Student: The target is phosphohistidine phosphatase SixA from Alphaproteobacteria: MSRTLILIRHCKSDWTTDAPTDHDRVLNPRGRRDAPRIGAWLAARDLIPDTVLCSDAQRTQETWERIATRLPSQPPVSLSHALYLAEPAAMLHAIRKAAGKTVALVGHCPGILTLAWDLAAMPVADPDFGAYPTGAVTVFDFDDATWGAVEQGEIRAFVTPRSLPDPA

The starting minibinder is: SEKEELAEILSLVAKKMGLTDAEFLDKLLDMDAEDFREKLEEVAESLDEDDDVTIEDIAKLEKVDLNELKRIFFKYYYENQ

Folding the sequences together gives this model.
Amino acid sequence: MSRTLILIRHCKSDWTTDAPTDHDRVLNPRGRRDAPRIGAWLAARDLIPDTVLCSDAQRTQETWERIATRLPSQPPVSLSHALYLAEPAAMLHAIRKAAGKTVALVGHCPGILTLAWDLAAMPVADPDFGAYPTGAVTVFDFDDATWGAVEQGEIRAFVTPRSLPDPA
Amino acid sequence: SEKEELAEILSLVAKKMGLTDAEFLDKLLDMDAEDFREKLEEVAESLDEDDDVTIEDIAKLEKVDLNELKRIFFKYYYENQ
Repeated sequence: MSRTLILIRHCKSDWTTDAPTDHDRVLNPRGRRDAPRIGAWLAARDLIPDTVLCSDAQRTQETWERIATRLPSQPPVSLSHALYLAEPAAMLHAIRKAAGKTVALVGHCPGILTLAWDLAAMPVADPDFGAYPTGAVTVFDFDDATWGAVEQGEIRAFVTPRSLPDPA
Repeated sequence: SEKEELAEILSLVAKKMGLTDAEFLDKLLDMDAEDFREKLEEVAESLDEDDDVTIEDIAKLEKVDLNELKRIFFKYYYENQ
């Protein structure tokens, strides 16, 4: 029995919107275009989460909202301030408490990059995996019967907006 | 060391921008060289005598390759958790 984790770094955000704080920063036009492309990519591969763990920052919420517009169904979303700029341990804690076979987590660097490195069972040669740009997506498979037991998994896919096809 | 000094300067730039180190690192890891140059120019133009970061400090950052600065600051951040 396997578990699938989809790690998503929020899409590109903007400093020009007069947001009062970093938490309030929204996506810029590029980020708003990229998020649906991630959604289409997930849908084409039947990577539809059973649940979504999302930082409560505006940019992570908006990223997921726009991804979800391309999915055939709307999974439940758990918003958590504990995931805002979280360290890897906090994200892993949330993952280990999750339900369902496929879980998505939408978060921030540097923590989400570090978590992706910690979870990878084998080294990753793609230089973009080290940079982990906005909109980076990593899909992990774990051979575990529950989320509580996950430690390291196999990377099924890693994509960035640069590597995604243009929308039709 | 020189790397420690560069990391501390980057942290002071983050402070001038009103950001924590984590917030700044999240942004920095997605900047290209032009974005970074423009941001440093903005910071330099906003400096006053009371700021902990100086024009000389900014000039030191401008002399270093951005990808090296990213590695330096990422390591600094990780080591200070």

Tutor: All structures and binding effects here are computed predictions, not measurements.

Student: The first round tries L25K in binder helix 2 and F74T in helix 5. The start has no reliable placement, so their contacts are unknown. Would this be a step backward?

Tutor: Yes, predicted binding worsens. The variant also lacks a reliable placement, so contacts cannot say why.

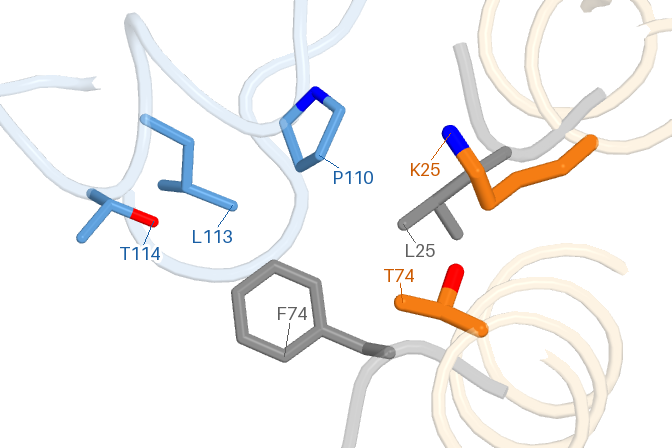
L25K and F74T near target P110, L113 and T114, with old side chains gray, new ones orange and target residues blue. Dashes in these pictures mark polar contacts in a single prediction; the description keeps to bonds found in a majority of the models.

Student: Does the variant with D26Y and L29I, both in helix 2, hold on more tightly than the start?

Tutor: Seemingly not; its modelled grip loosens, and its position stays uncertain.

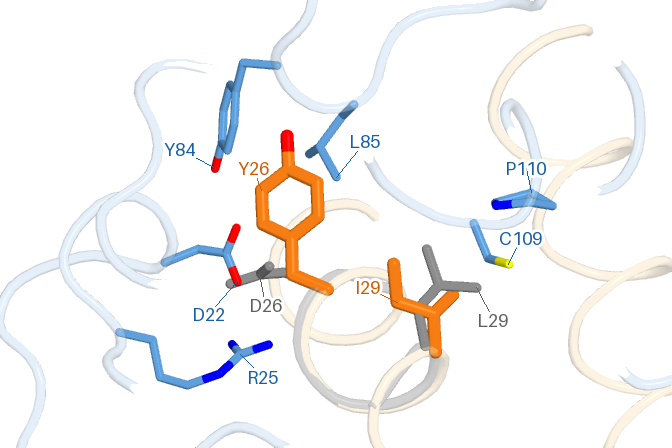
D26Y and L29I near target D22, R25, Y84 and L85, with the old binder laid onto the new pose.

Student: How do L25V and D26E, in that same helix, alter recognition of the target?

Tutor: Predicted recognition worsens, again without trustworthy contacts to interpret.

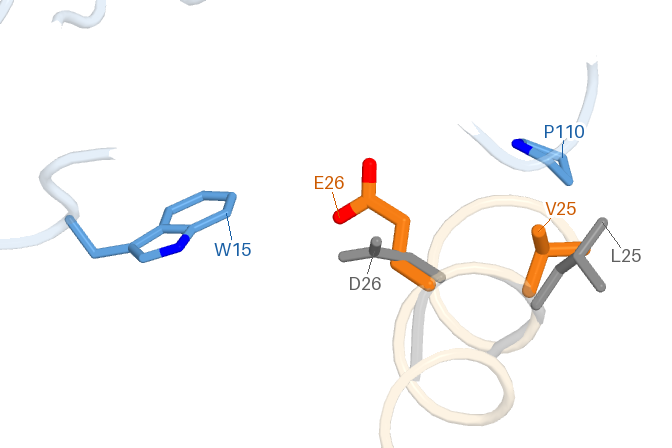
L25V and D26E near target W15 and P110, with the old binder laid onto the new pose.

Student: Do L19A in a loop and D30Y in helix 2 make the binder stickier?

Tutor: No, less sticky in the prediction. How it would dock is unresolved.

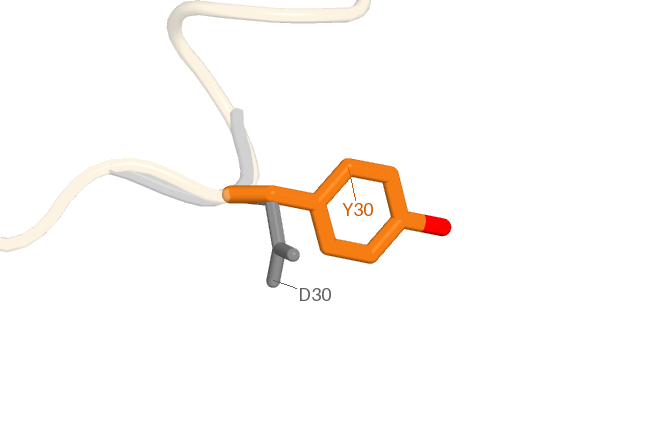
D30Y, with the old binder laid onto the new pose and no target residue close enough to draw.

Student: Would L19W and D30Q, at those same positions, tighten or loosen the grip?

Tutor: Loosen it, the model suggests, with no clear interface to explain why. The start remains the working design.

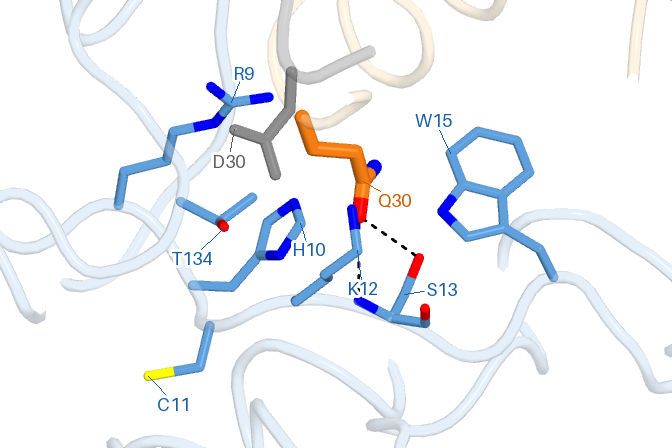
D30Q near target K12, S13, W15 and T134.

Student: What's the binding outcome of M31F in a loop with K39Y in helix 3?

Tutor: A large predicted improvement, and both enter the working design. The binder now docks convincingly, with both new rings against target W15. Aromatic packing around that tryptophan probably anchors it, though neither substitution can be credited alone.

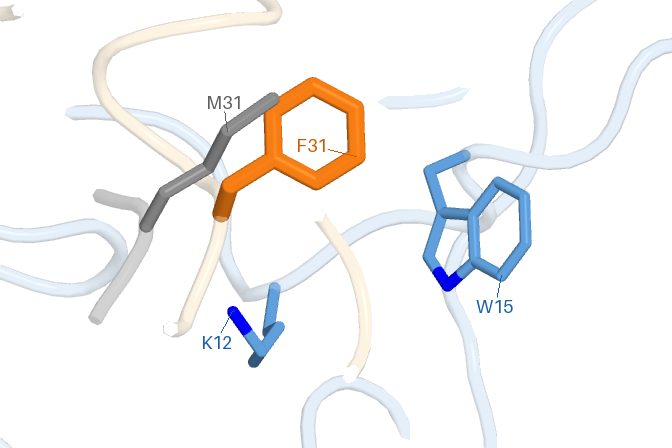
M31F near target K12 and W15.

Student: Next are E23Y and Q81Y. Binder E23, in helix 2, hydrogen-bonds to target Y84 and rests against L85 and the like-charged D22. The binder's terminal Q81 grazes target E87. Would these be a step backward?

Tutor: Yes, predicted binding worsens sharply, and the docking becomes unreliable. Losing the bond to target Y84 may outweigh any relief from charge repulsion.

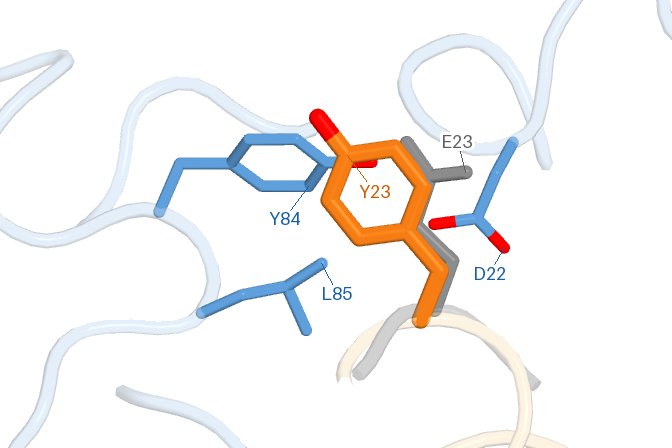
E23Y near target D22, Y84 and L85.

Student: Binder D26 forms salt bridges with target R9 and R59 and hydrogen bonds with H10 and the C109 backbone. Binder F74 lies against target P110, L113 and W117. Does a D26Y and F74W variant hold on more tightly?

Tutor: Seemingly not; its computed grip loosens greatly, leaving no dependable placement. Tyrosine probably cannot replace a carboxylate between two arginines, though the bulkier tryptophan may also hurt.

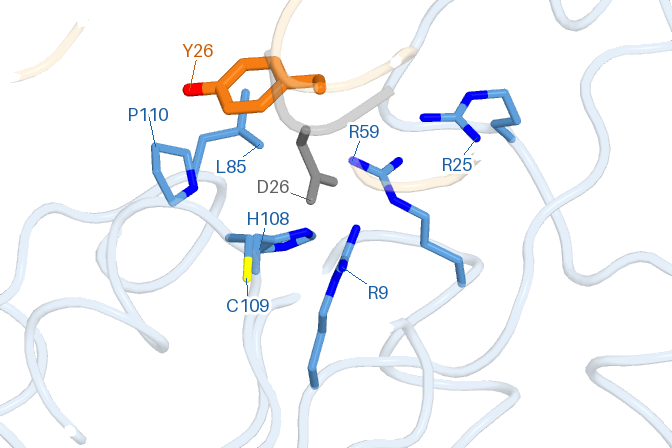
D26Y near target R9, R59, H108 and C109.

Student: Binder F31 leans on target W15, while binder Q81 skims target E87. How do F31I and Q81H alter recognition?

Tutor: Predicted recognition worsens. Binder I31 still meets target W15, but binder E38 no longer does, and H81 finds no lasting partner. A flat ring may suit the tryptophan better than a branched chain.

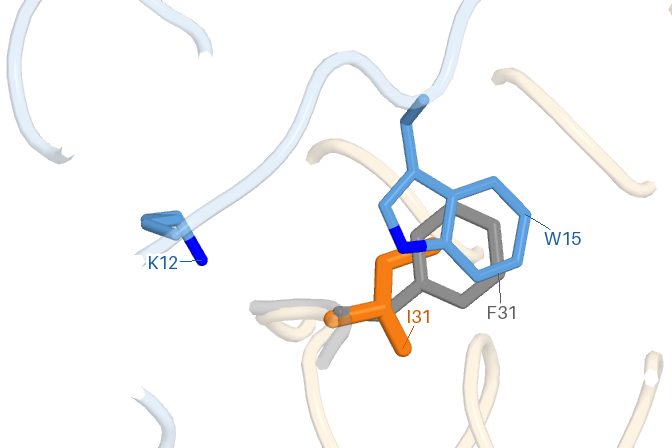
F31I near target K12 and W15.

Student: E23D and D26G change the acids that reach target Y84 and the arginine pair, respectively. Do they make the binder stickier?

Tutor: No, far less sticky by prediction, with no settled pose. Glycine removes the carboxylate and can destabilise a helix, while aspartate may fall short of target Y84.

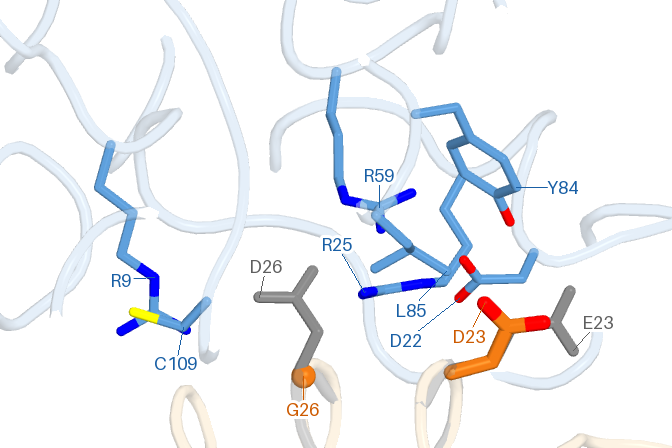
E23D and D26G near target R9, D22, R59 and Y84, with the variant laid onto the earlier design's pose.

Student: Binder L19 only brushes target D22, while binder D26 pairs with the arginines. Would L19A and D26F tighten or loosen the grip?

Tutor: Loosen it greatly, in the model, and the placement turns uncertain. A nonpolar ring probably suits that positively charged pocket poorly.

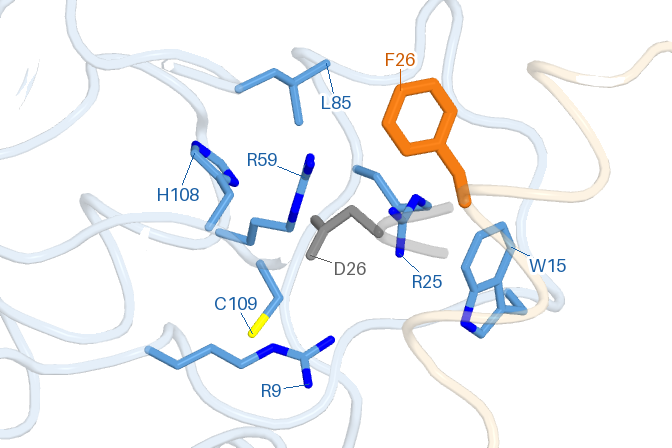
D26F near target R9, R25, R59 and H108.

Student: What's the binding outcome of D26Y with F31W, changing the partners of the target's arginines and W15?

Tutor: A large predicted reduction, without a credible docking. Lost salt bridges are again a plausible cause, so this says little about F31W alone.

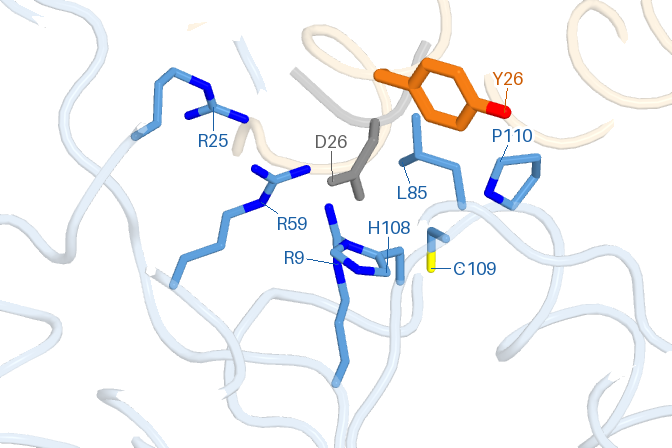
D26Y near target R9, R59, L85 and C109.

Student: Binder A7, in helix 1, has no consistent target contact, and binder L29 touches target C109. Would A7G and L29M be a step backward?

Tutor: No, a predicted step forward, and both join the working design. Binder M29 reaches target C109 and L113, and its backbone hydrogen-bonds to R9. Binder D26 gains a hydrogen bond to target H108, and binder Y78 settles against target P110. Flexible methionine may improve the seating, although binder G7, still without a partner, could contribute indirectly.

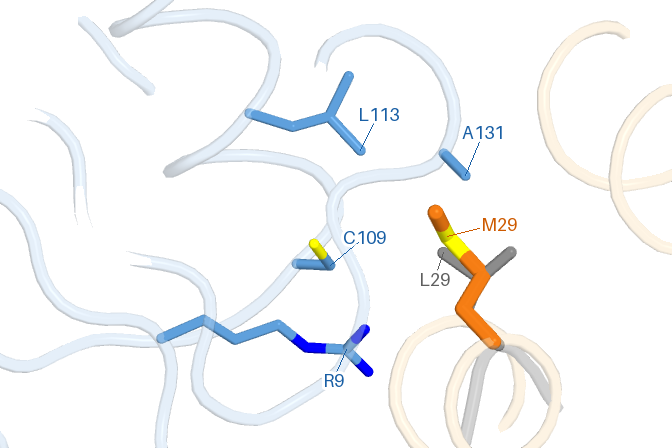
L29M near target R9, C109, L113 and A131.

Student: Binder A22, in helix 2, grazes target L85. Binder Y78, in helix 5, touches target P110 and hydrogen-bonds to T114. Does the A22K and Y78F variant hold on more tightly?

Tutor: Seemingly not; its predicted grip loosens. Binder K22 gains a salt bridge to target E87 and a hydrogen bond to the L85 backbone. Binder F78 keeps target P110 but lacks the hydroxyl for T114, and binder D26 loses target H108. Those losses apparently outweigh the gains.

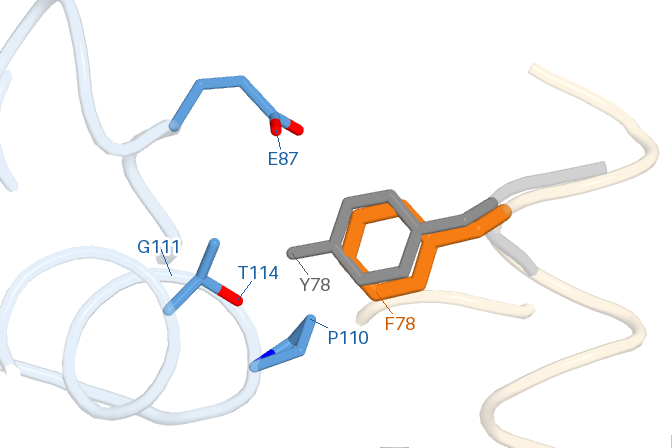
Y78F near target E87, P110, G111 and T114.

Student: Binder D30 forms a salt bridge with target K12 and hydrogen-bonds to T134 and the S13 backbone. Binder Y77, in helix 5, hydrogen-bonds to target E87 and touches P110. How do D30Q and Y77W alter recognition?

Tutor: Predicted recognition worsens greatly. Binder Q30 bonds to target S13 but gives up T134 and the K12 salt bridge, which passes to binder D35. Binder W77 keeps target P110 but loses E87. Binder D26 and Y78 also lose target H108 and P110, respectively. The broken polar pairings are probably costly.

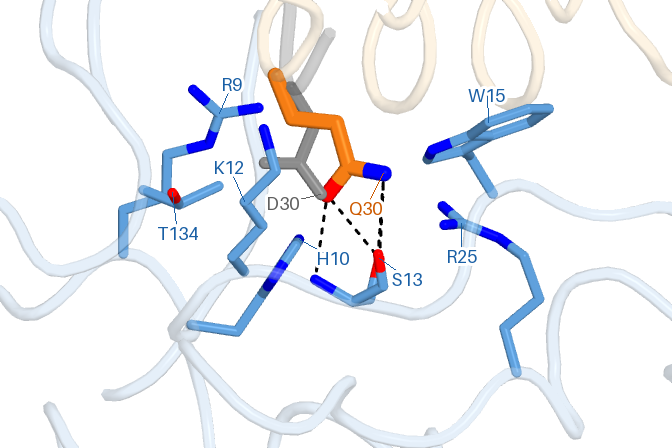
D30Q near target K12, S13, W15 and T134.

Student: Binder D35, in helix 3, sits against target W15, and binder Q81 hardly reaches target E87. Do D35E and Q81R make the binder stickier?

Tutor: Yes, stickier by prediction, and both are kept. Binder E35 retains target W15 and adds a salt bridge to K12, while binder R81 forms one with target E87. Longer reach and complementary charge probably help, though the two effects are not separated.

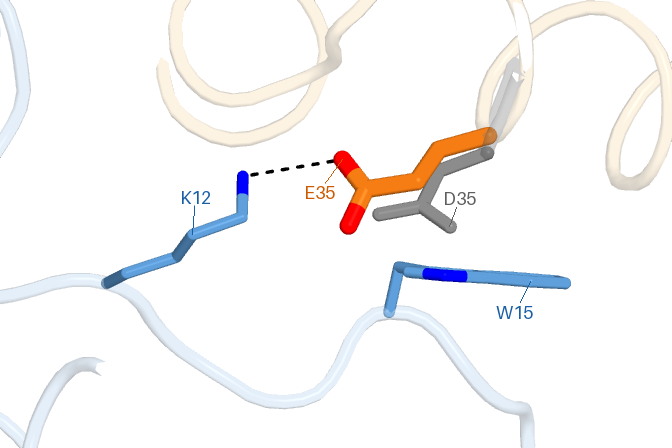
D35E near target K12 and W15.

Student: Which design is best overall?

Tutor: The one carrying A7G, L29M, M31F, D35E, K39Y and Q81R, predicted to bind far better than the start: SEKEELGEILSLVAKKMGLTDAEFLDKLMDFDAEEFREYLEEVAESLDEDDDVTIEDIAKLEKVDLNELKRIFFKYYYENR

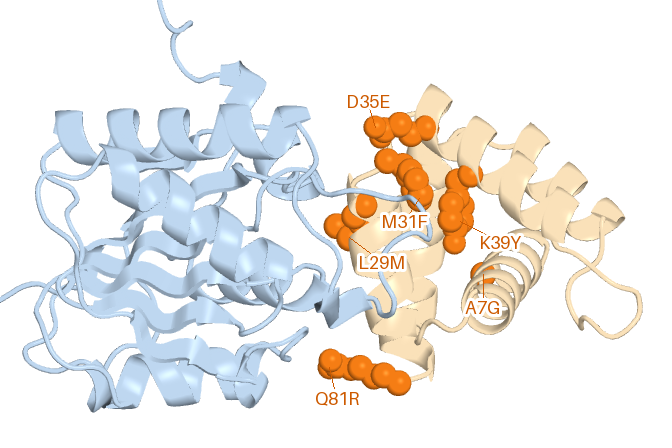
The final complex, with the target pale blue, the binder pale orange and side chains that differ from the start as orange spheres.

Student: What does this target want from a binder?

Tutor: The predictions favor acids along binder helix 2: D26 for target R9, R59, H10 and H108, D30 for target K12 and T134, and E23 for target Y84. They favor aromatic rings at binder positions 31 and 39 around target W15, and methionine at 29 beside target C109.

On binder helix 5, F74, Y77 and Y78 cover target P110, with the tyrosine hydroxyls reaching target E87 and T114. Long, charged side chains at binder positions 35 and 81 complement target K12 and E87.

The predictions disfavor replacing the helix 2 acids, trading the ring at 31 for a branched chain, or removing those hydroxyls. Since substitutions come in pairs throughout, each single-position preference remains an inference.